A loop glycine is the most distinctive residue at this site on the DUF3718 domain-containing protein from Gammaproteobacteria. With no side chain, it leaves its backbone open to approach beside a hydrophobic helical surface. The binder is a 123-residue nanobody (VHH).

Target sequence: MKFFASILASFLVVMTLSYSPAVKSADVGALLAGICDNVAADNKGRFRKKLKEAGVKLRDIYDGISCGGQNLVRHAIKTGSAKTGAYIVKRMPASHFAGSGDAEWATGNGFADSPIVTAIAER

Starting design: AVQLQASGGGFVQPGGSLRLSCAASGFTSPIFLMGWFRQAPGKEREFVSAIIWKAGTAYYADSVKGRFTISRDNSKNTVYLQMNSLRAEDTATYYCAALLKLYDYNPDELDYWGQGTQVTVSS

Here is the predicted structure of the unmutated complex.
């Protein structure tokens, strides 16, 4: 009787192992959560604070972030986030924008008058 | 084929140490983050540690802070987990996982998972 219960428990363990275990990385995700929204809202203060709280420099995470399919500076241009966008441009190396195509992308998508495009050109 | 190969598990007495390795291969895009998760039988998979690849910034679950250290070797696409002062409650299958890009719509999901390596801490 008890040995059959042990066998059934083993089958339950196997069944839980076959269950698709989506593991949440909430602790890591929470550190960088809301970066895209803070840029879209032109909330430079919260954007800077999130980077500081995560202990990271923008240049070290920039290439790993996608906002609605765009990099951070294009996201800022698209959302009209002039303050946060200028901050992003200043915090990235000047060499980042050489050959990046961001200013050309902005012009081709109707954002030629963006102050962020001017900020890129001044780097 | 993309693979994460975890190794270094084994049997150890309480207070002992183990070093886990996770080698990443087959990736054609840069890795944003790699991490370690663990699952004991009958329990949910839980976060252990993660490192942001380019920044080198490390994060730890409260249960392992001060005992475990994550590190990486950029030249080998490999992360390590040094586990010191091991306890019986550290007994689990340890999985490594990787994230290529942080998206605004699925910030908590990891893209790739290894098969895992068993760690058993027994008196």
């Amino acid at each position: 009787m008890k040995f059959f219960a042990s066998i059934l428990a083993s089958f339950l363990v196997v069944m839980t192992l076959s269950y698709s275990p989506a593991v949440k990385s909430a602790d890591v995700g929470a550190l960088l959560a809301g970066i895209c929204d803070n840029v879209a809202a032109d909330n430079k203060g919260r954007f800077r604070k999130k980077l500081k709280e995560a202990g990271v420099k923008l240049r070290d995470i920039y290439d790993g972030i996608s906002c609605g399919g765009q990099n951070l500076v294009r996201h800022a241009i698209k959302t009209g986030s002039a303050k946060t966008g200028a901050y992003i441009v200043k915090r990235m190396p000047a060499s980042h924008f050489a050959g990046s195509g961001d200013a050309e992308w902005a012009t081709g998508n109707g954002f030629a008058d963006s102050p962020i495009v001017t900020a890129i050109a001044e780097r | 084929a993309v693979q994460l190969q975890a190794s270094g598990g084994g049997f150890v007495q309480p207070g002992g140490s183990l070093r886990l390795s996770c080698a990443a291969s087959g990736f054609t895009s840069p890795i944003f983050l790699m991490g370690w998760f663990r699952q004991a039988p009958g329990k949910e998979r839980e976060f252990v540690s993660a490192i942001i690849w380019k920044a080198g910034t490390a994060y730890y679950a409260d249960s392992v802070k001060g005992r475990f250290t994550i590190s990486r070797d950029n030249s080998k696409n490999t992360v390590y987990l040094q586990m010191n002062s091991l306890r019986a409650e550290d007994t689990a299958t340890y999985y490594c996982a990787a994230l290529l890009k942080l998206y605004d719509y699925n910030p908590d999901e990891l893209d790739y998972w290894g098969q895992g390596t068993q760690v058993t801490v027994s008196s």

All structures and outcomes here come from computation rather than measurement. Numbering runs sequentially along each chain, without an antibody scheme. At the start, CDR1 and CDR3 meet over that glycine, target G64, while CDR2 lies along target A54 to I61.

## Variant 1: Y59K and P107I

In CDR2, Y59 rests on target V28 and L31 and hydrogen-bonds to the backbone of A54. In CDR3, P107 grazes target G29. For Y59K with P107I, the model expects binding to hold roughly steady.

The pose shifts, and the lysine keeps the hydrophobic contacts but loses the hydrogen bond, while the isoleucine stays peripheral. Lysine's aliphatic stem may partly replace the ring. The starting design is kept.

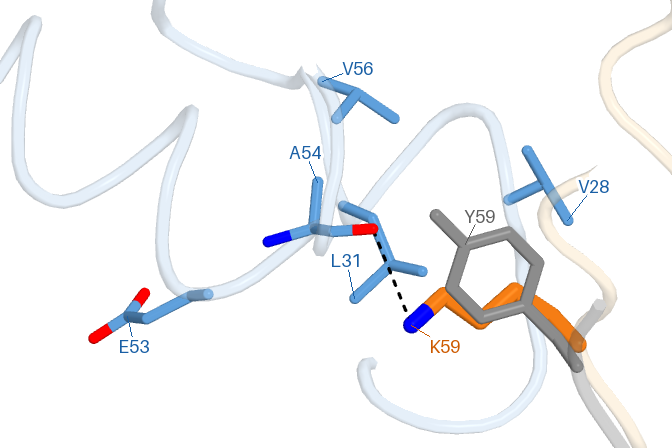
Y59K near target V28, L31 and A54, with the old side chain gray, the new one orange and target residues blue. The close-ups each come from a single predicted structure, whose polar contacts are dashed; a bond that most other predictions lack is treated as absent in the text.

## Variant 2: K54I

K54 in CDR2 lies against target D60 and hydrogen-bonds to the backbone of R59. Relative to the starting design, K54I is predicted to be detrimental to binding.

Isoleucine loses the hydrogen bond and hardly reaches D60. A nonpolar side chain probably suits this acidic spot less well than a positive one, and K54 stays.

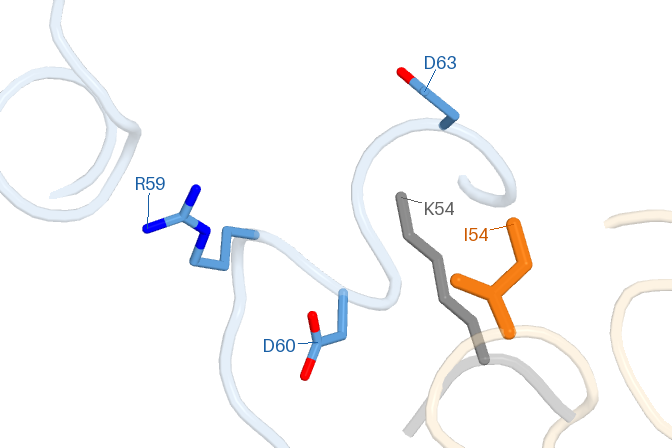
K54I beside target R59, D60 and D63.

## Variant 3: D104N

D104 in CDR3 contacts target C36 and hydrogen-bonds to the backbone of G68. The binder with D104N is expected to bind about as avidly as the starting design.

Asparagine only brushes target C36 and D37, but in the shifted pose binder K54 gains a salt bridge to target D63. The gain may offset the loss. The substitution is not carried forward.

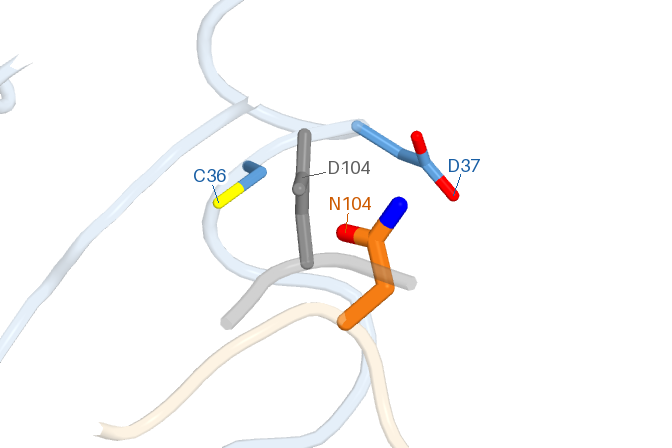
D104N near target C36 and D37, with the old binder laid onto the new pose.

## Variant 4: Y103N

The ring of Y103 in CDR3 sits against target S66. For Y103N, the model expects binding to rise sharply.

Asparagine itself only skims target S66 and G68, but its neighbors gain as the pose shifts. Binder D104 hydrogen-bonds to the backbone of target I35 and C36, and binder Y105 reaches C36. The bulky tyrosine may have kept the loop from settling. This becomes the best design so far.

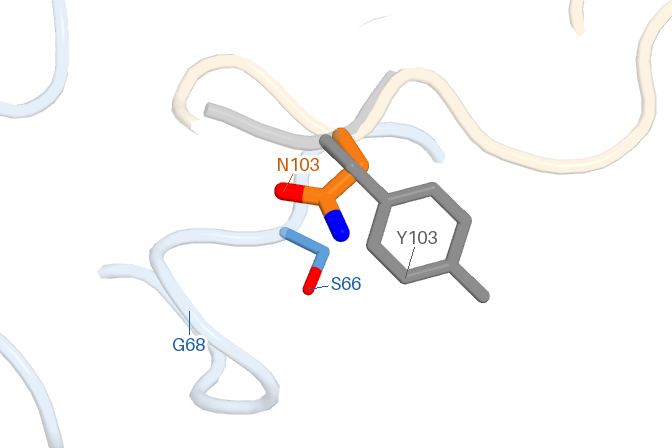
Y103N beside target S66 and G68.

## Variant 5: F32L

F32 in CDR1 covers target I61 and G64. Compared with the best design so far, F32L is predicted to be highly detrimental to binding.

Leucine touches the same residues, but the binder moves. Its I52 leaves target I61, and its D104 trades the hydrogen bonds to target I35 and C36 for contacts with C67 and G68. The flat phenyl ring probably helps seat the other loops, and it is retained.

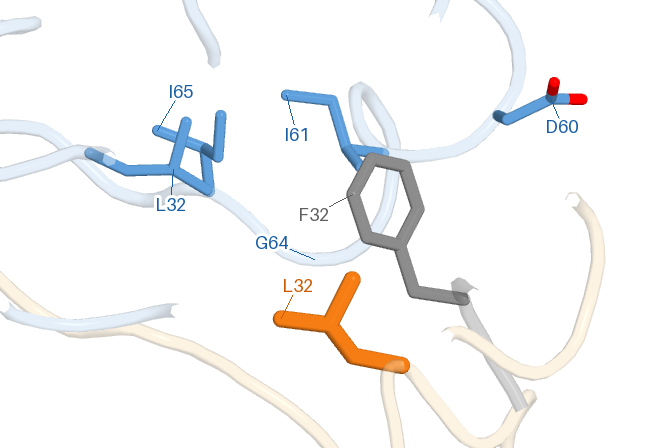
Binder F32L among target L32, I61, G64 and I65.

## Variant 6: L102F and D104S

In CDR3, L102 contacts target L32 and I65 and pairs its backbone with G64 and S66. Binder D104 rests on target C36 and hydrogen-bonds to the backbone of I35, C36 and S66. With L102F and D104S, the binder is expected to bind more avidly than the best design so far.

Phenylalanine keeps leucine's contacts and adds target G29 and A33. Serine stays against C36 and bonds to the backbone of S66 and G68, while binder Y105 moves from target C36, D37 and C67 to G68. Broader coverage of the helix is a plausible cause, though neither substitution is isolated. Both are carried forward.

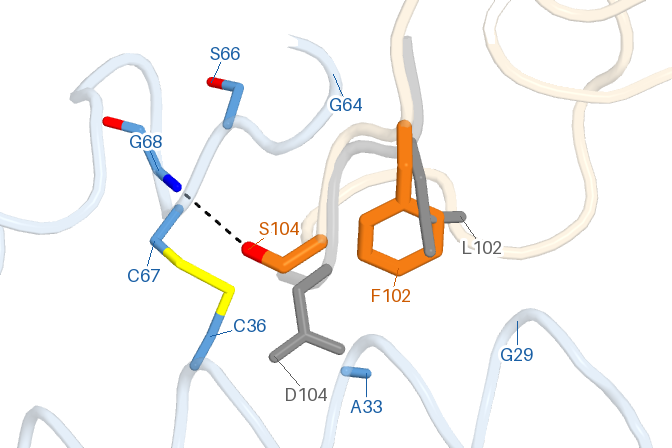
L102F and D104S near target G29, A33, C36 and G68, with the old binder laid onto the new pose.

## Variant 7: K54N

Binder K54 still leans on target D60. For K54N, the model expects binding to fall.

Asparagine keeps that contact, although binder Y59 no longer rests against target A54. Since both a polar and a nonpolar replacement fare worse, lysine's charge or reach seems to matter. K54 stays.

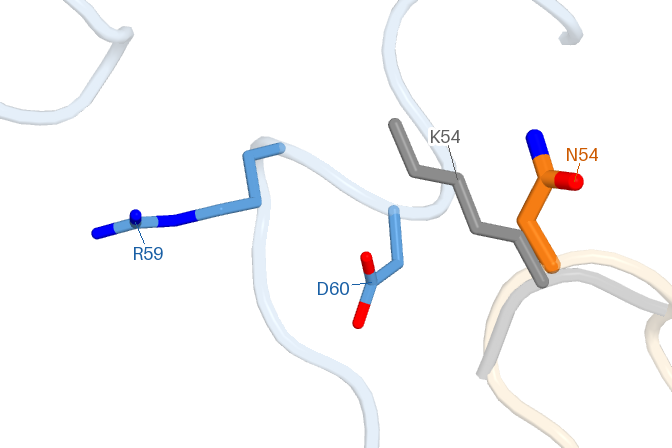
K54N beside target R59 and D60.

## Variant 8: K54N and T57Y

Both substitutions lie in CDR2, where K54 meets target D60, and T57 touches target G55 and hydrogen-bonds to its backbone. K54N with T57Y is predicted to be strongly detrimental relative to the best design so far.

The pose shifts and asparagine nearly loses D60. Tyrosine lies across target V56 and D60, hydrogen-bonding to D60 and the K57 backbone. Binder A55, K101 and N103 also gain contacts, so the contacts alone do not explain the size of the drop. Neither substitution is kept.

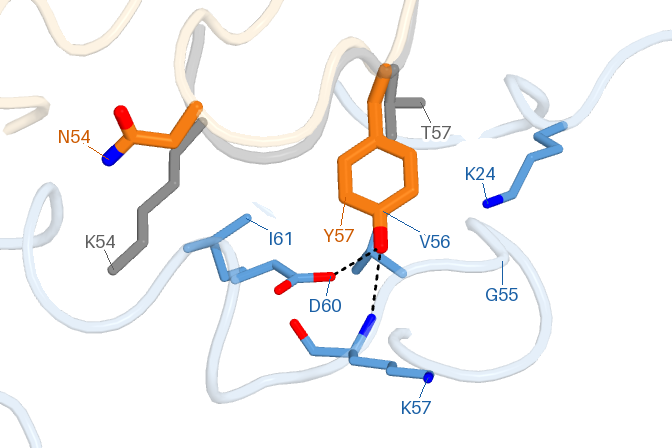
K54N and T57Y near target G55, V56, K57 and D60, with the old binder laid onto the new pose.

## Variant 9: F102W and S104D

Binder F102 spans target G29, L32, A33 and I65, while binder S104 touches target C36 and bonds to the backbone of S66 and G68. With F102W and S104D, the modelled binder should bind more avidly than the best design so far.

Tryptophan keeps L32 and I65 and exchanges G29 and A33 for target I35 and C36. The restored aspartate adds target C67, and the loop's backbone pairing survives, though binder Y59 leaves target V28. Together the substitutions probably fill the space between helix and loop more fully. Both are carried forward.

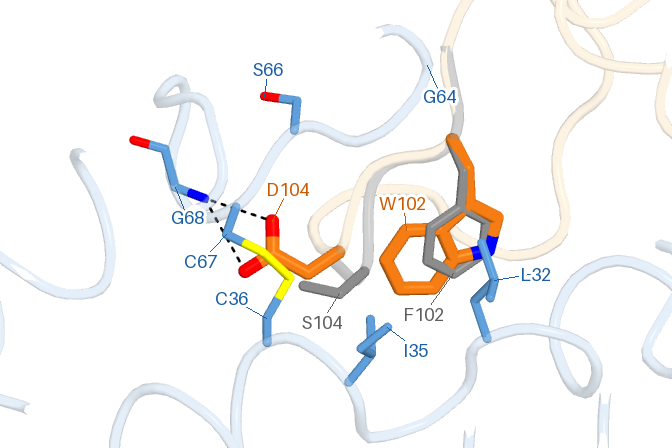
F102W and S104D near target L32, I35, C36 and C67, with the old binder laid onto the new pose.

## Variant 10: T57Y

Binder T57, which touches target G55 and bonds to its backbone, now changes with K54 in place. For T57Y, the model expects binding to stay about level.

Tyrosine spreads over target G55, V56 and D60, replacing the G55 hydrogen bond with bonds to D60 and the K57 backbone. This hints that the large drop in variant 8 depends on losing the lysine, although CDR3 also differs between the two. T57 is kept.

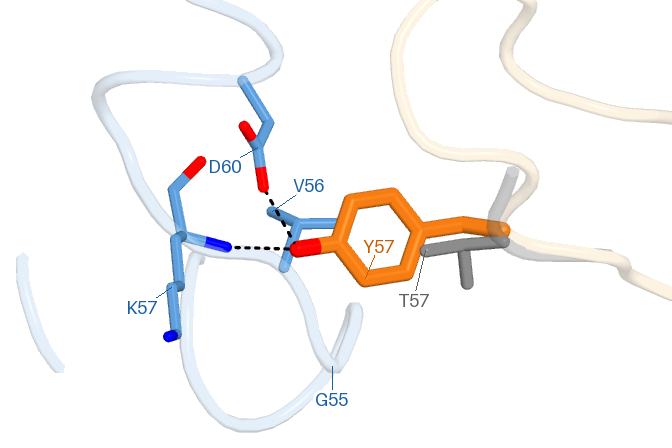
T57Y near target G55, V56, K57 and D60, with the old binder laid onto the new pose.

## Variant 11: L100I

L100 in CDR3 makes only glancing contact with target G64. Relative to the best design so far, L100I is predicted to be roughly neutral for binding.

Isoleucine is just as peripheral, which probably explains why moving the side chain's branch matters little. L100 stays.

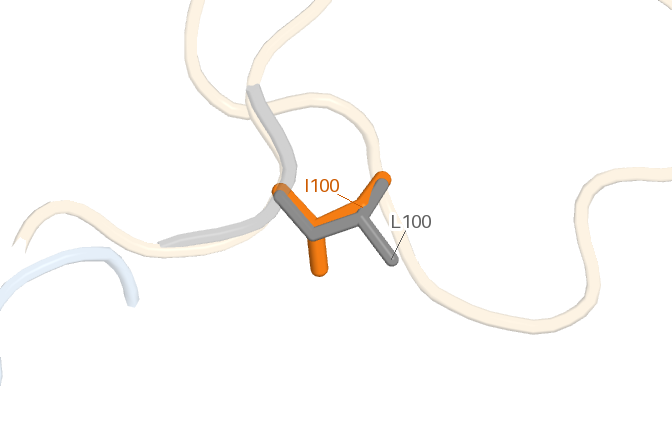
L100I, with no target residue close enough to be drawn.

## Variant 12: F32V and K101R

Binder F32 sits among target L32, I61 and G64, and K101 in CDR3 runs along target G64, I65 and S66. With F32V and K101R, the binder is expected to bind far less avidly than the best design so far.

The model cannot place this variant reliably, so its contacts are unknown. Arginine preserves the charge, and F32L makes loss of the ring the likelier cause, but the two effects are not separated. Both substitutions are dropped.

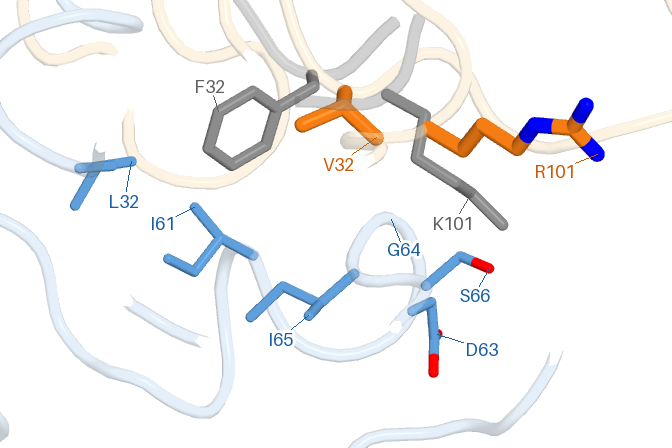
F32V and K101R with target L32, I61, G64, I65 and S66.

## Variant 13: W102L and P107R

Binder W102 contacts target L32, I35, C36 and I65, while binder P107 just reaches target V28 and G29. For W102L with P107R, the model expects binding to fall.

Leucine keeps the backbone pairing but gives up I35 and C36, and both new side chains touch G29. In the shifted pose, binder F32 loses target L32, and binder D104 loses target C67 and G68. Leucine probably underfills the tryptophan's space, though arginine may contribute. Neither is kept.

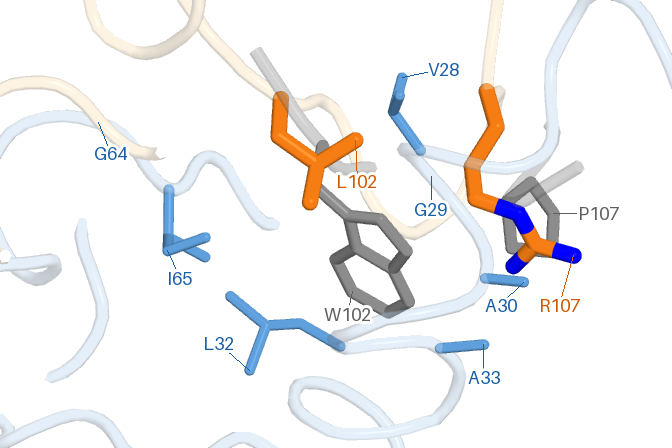
W102L and P107R near target V28, G29, L32 and I65.

## Variant 14: A55S and W102I

A55 in CDR2 touches target D60, and binder W102 bridges target I65 and the helix bearing L32, I35 and C36. A55S with W102I is predicted to be very detrimental to binding compared with the best design so far.

Serine still touches D60, but isoleucine misses I35 and C36. As the pose moves, binder T57 loses its hydrogen bond to target G55, and binder D104 its pairing with target S66. A small, beta-branched residue at 102 is the likelier problem, although A55S is untested alone. The pair is set aside.

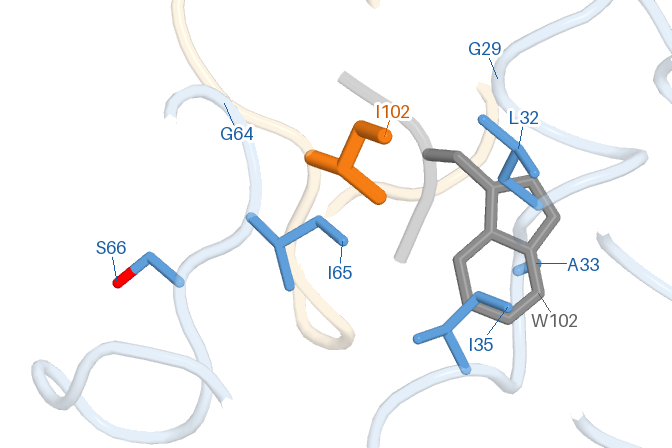
W102I among target L32, I35, G64, I65 and S66.

## Variant 15: F32T and A55Y

Binder F32 covers target L32, I61 and G64, and binder A55 sits against target D60. With F32T and A55Y, the binder is expected to bind much less avidly than the best design so far.

No trustworthy arrangement of the complex emerges. Threonine may leave the hydrophobic patch poorly covered, and tyrosine may crowd D60. Neither substitution is carried forward.

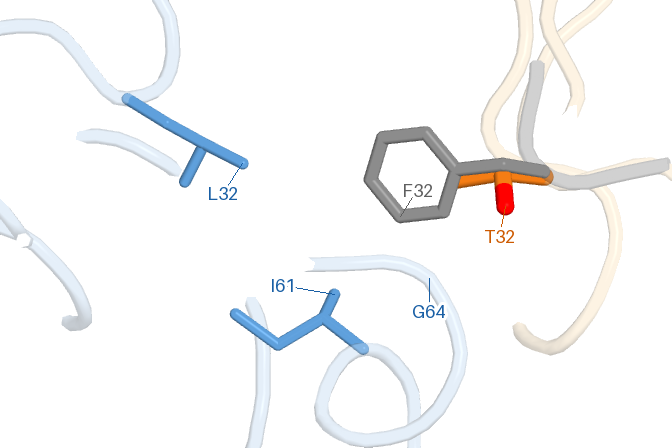
F32T near target L32, I61 and G64, with the variant laid onto the earlier design's pose.

## Variant 16: D104A

Binder D104 lies against target C36 and C67, pairs its backbone with S66 and hydrogen-bonds to the backbone of G68. For D104A, the model expects binding to weaken.

Alanine keeps C36 and the S66 pairing but loses C67 and the G68 bond, and binder W102 slips from target C36 toward A33. In this design, a polar side chain at 104 seems to help anchor the loop. D104 stays.

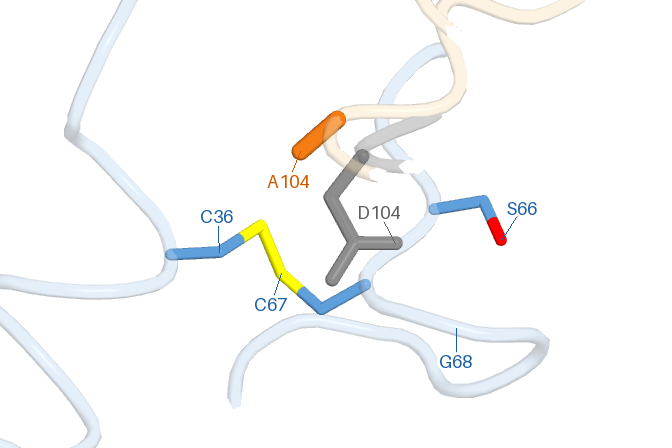
D104A beside target C36, S66, C67 and G68.

## Variant 17: F32W and D104Q

Both substitutions enlarge a binder side chain: F32 against target L32, I61 and G64, and D104 against target C36, C67 and G68. Relative to the best design so far, F32W with D104Q is predicted to be severely detrimental to binding.

Tryptophan keeps the ring contacts and adds a hydrogen bond to the I61 backbone, while glutamine loses C67 and G68. The pose shifts, and binder framework residue F37 leaves target S25. Either side chain may be too large for its place, and neither is kept.

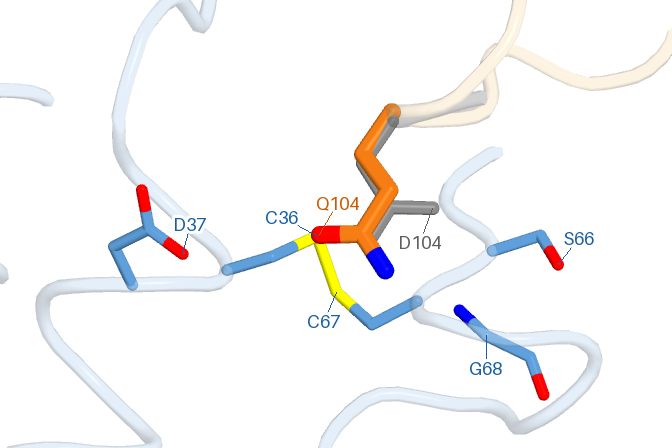
D104Q beside target C36, D37, S66, C67 and G68.

## The resulting design

Variant 9 is the best overall, with a confidently modelled interface and far better predicted binding than the start. It differs from the starting design only by L102W and Y103N, since position 104 returns to aspartate.

Final sequence: AVQLQASGGGFVQPGGSLRLSCAASGFTSPIFLMGWFRQAPGKEREFVSAIIWKAGTAYYADSVKGRFTISRDNSKNTVYLQMNSLRAEDTATYYCAALLKWNDYNPDELDYWGQGTQVTVSS

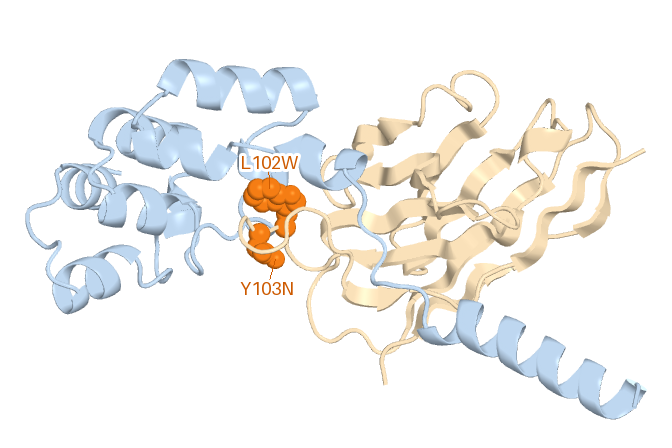
The whole final complex, with the target pale blue, the binder pale orange and the side chains that differ from the start as orange spheres.

## What this target wants from a binder

The predictions favor a CDR3 that pairs its backbone with target G64 and S66 and places a large aromatic residue at 102. In the best design this is tryptophan, reaching target L32, I35, C36 and I65. Beside it, they favor asparagine over tyrosine at 103 and a short polar residue such as aspartate at 104, within reach of the target G68 backbone.

In CDR1 they favor phenylalanine at 32, over target L32, I61 and G64, and in CDR2 lysine at 54, beside target D60. Binder F37, F47, D108, L110 and W113 complete the interface along target V23 to V28, but their preferences are untested. Binder positions 57, 59, 100 and 107 each tolerate a substitution in at least one variant, without predicted gain.

Above all, the predictions argue against replacing F32, since every variant that does so fares far worse. They also disfavor isoleucine or asparagine at 54, alanine at 104, and the combinations that shrink W102 to an aliphatic residue. Extra contacts alone do not ensure better predicted binding, so each substitution is best judged by how the whole interface settles around it.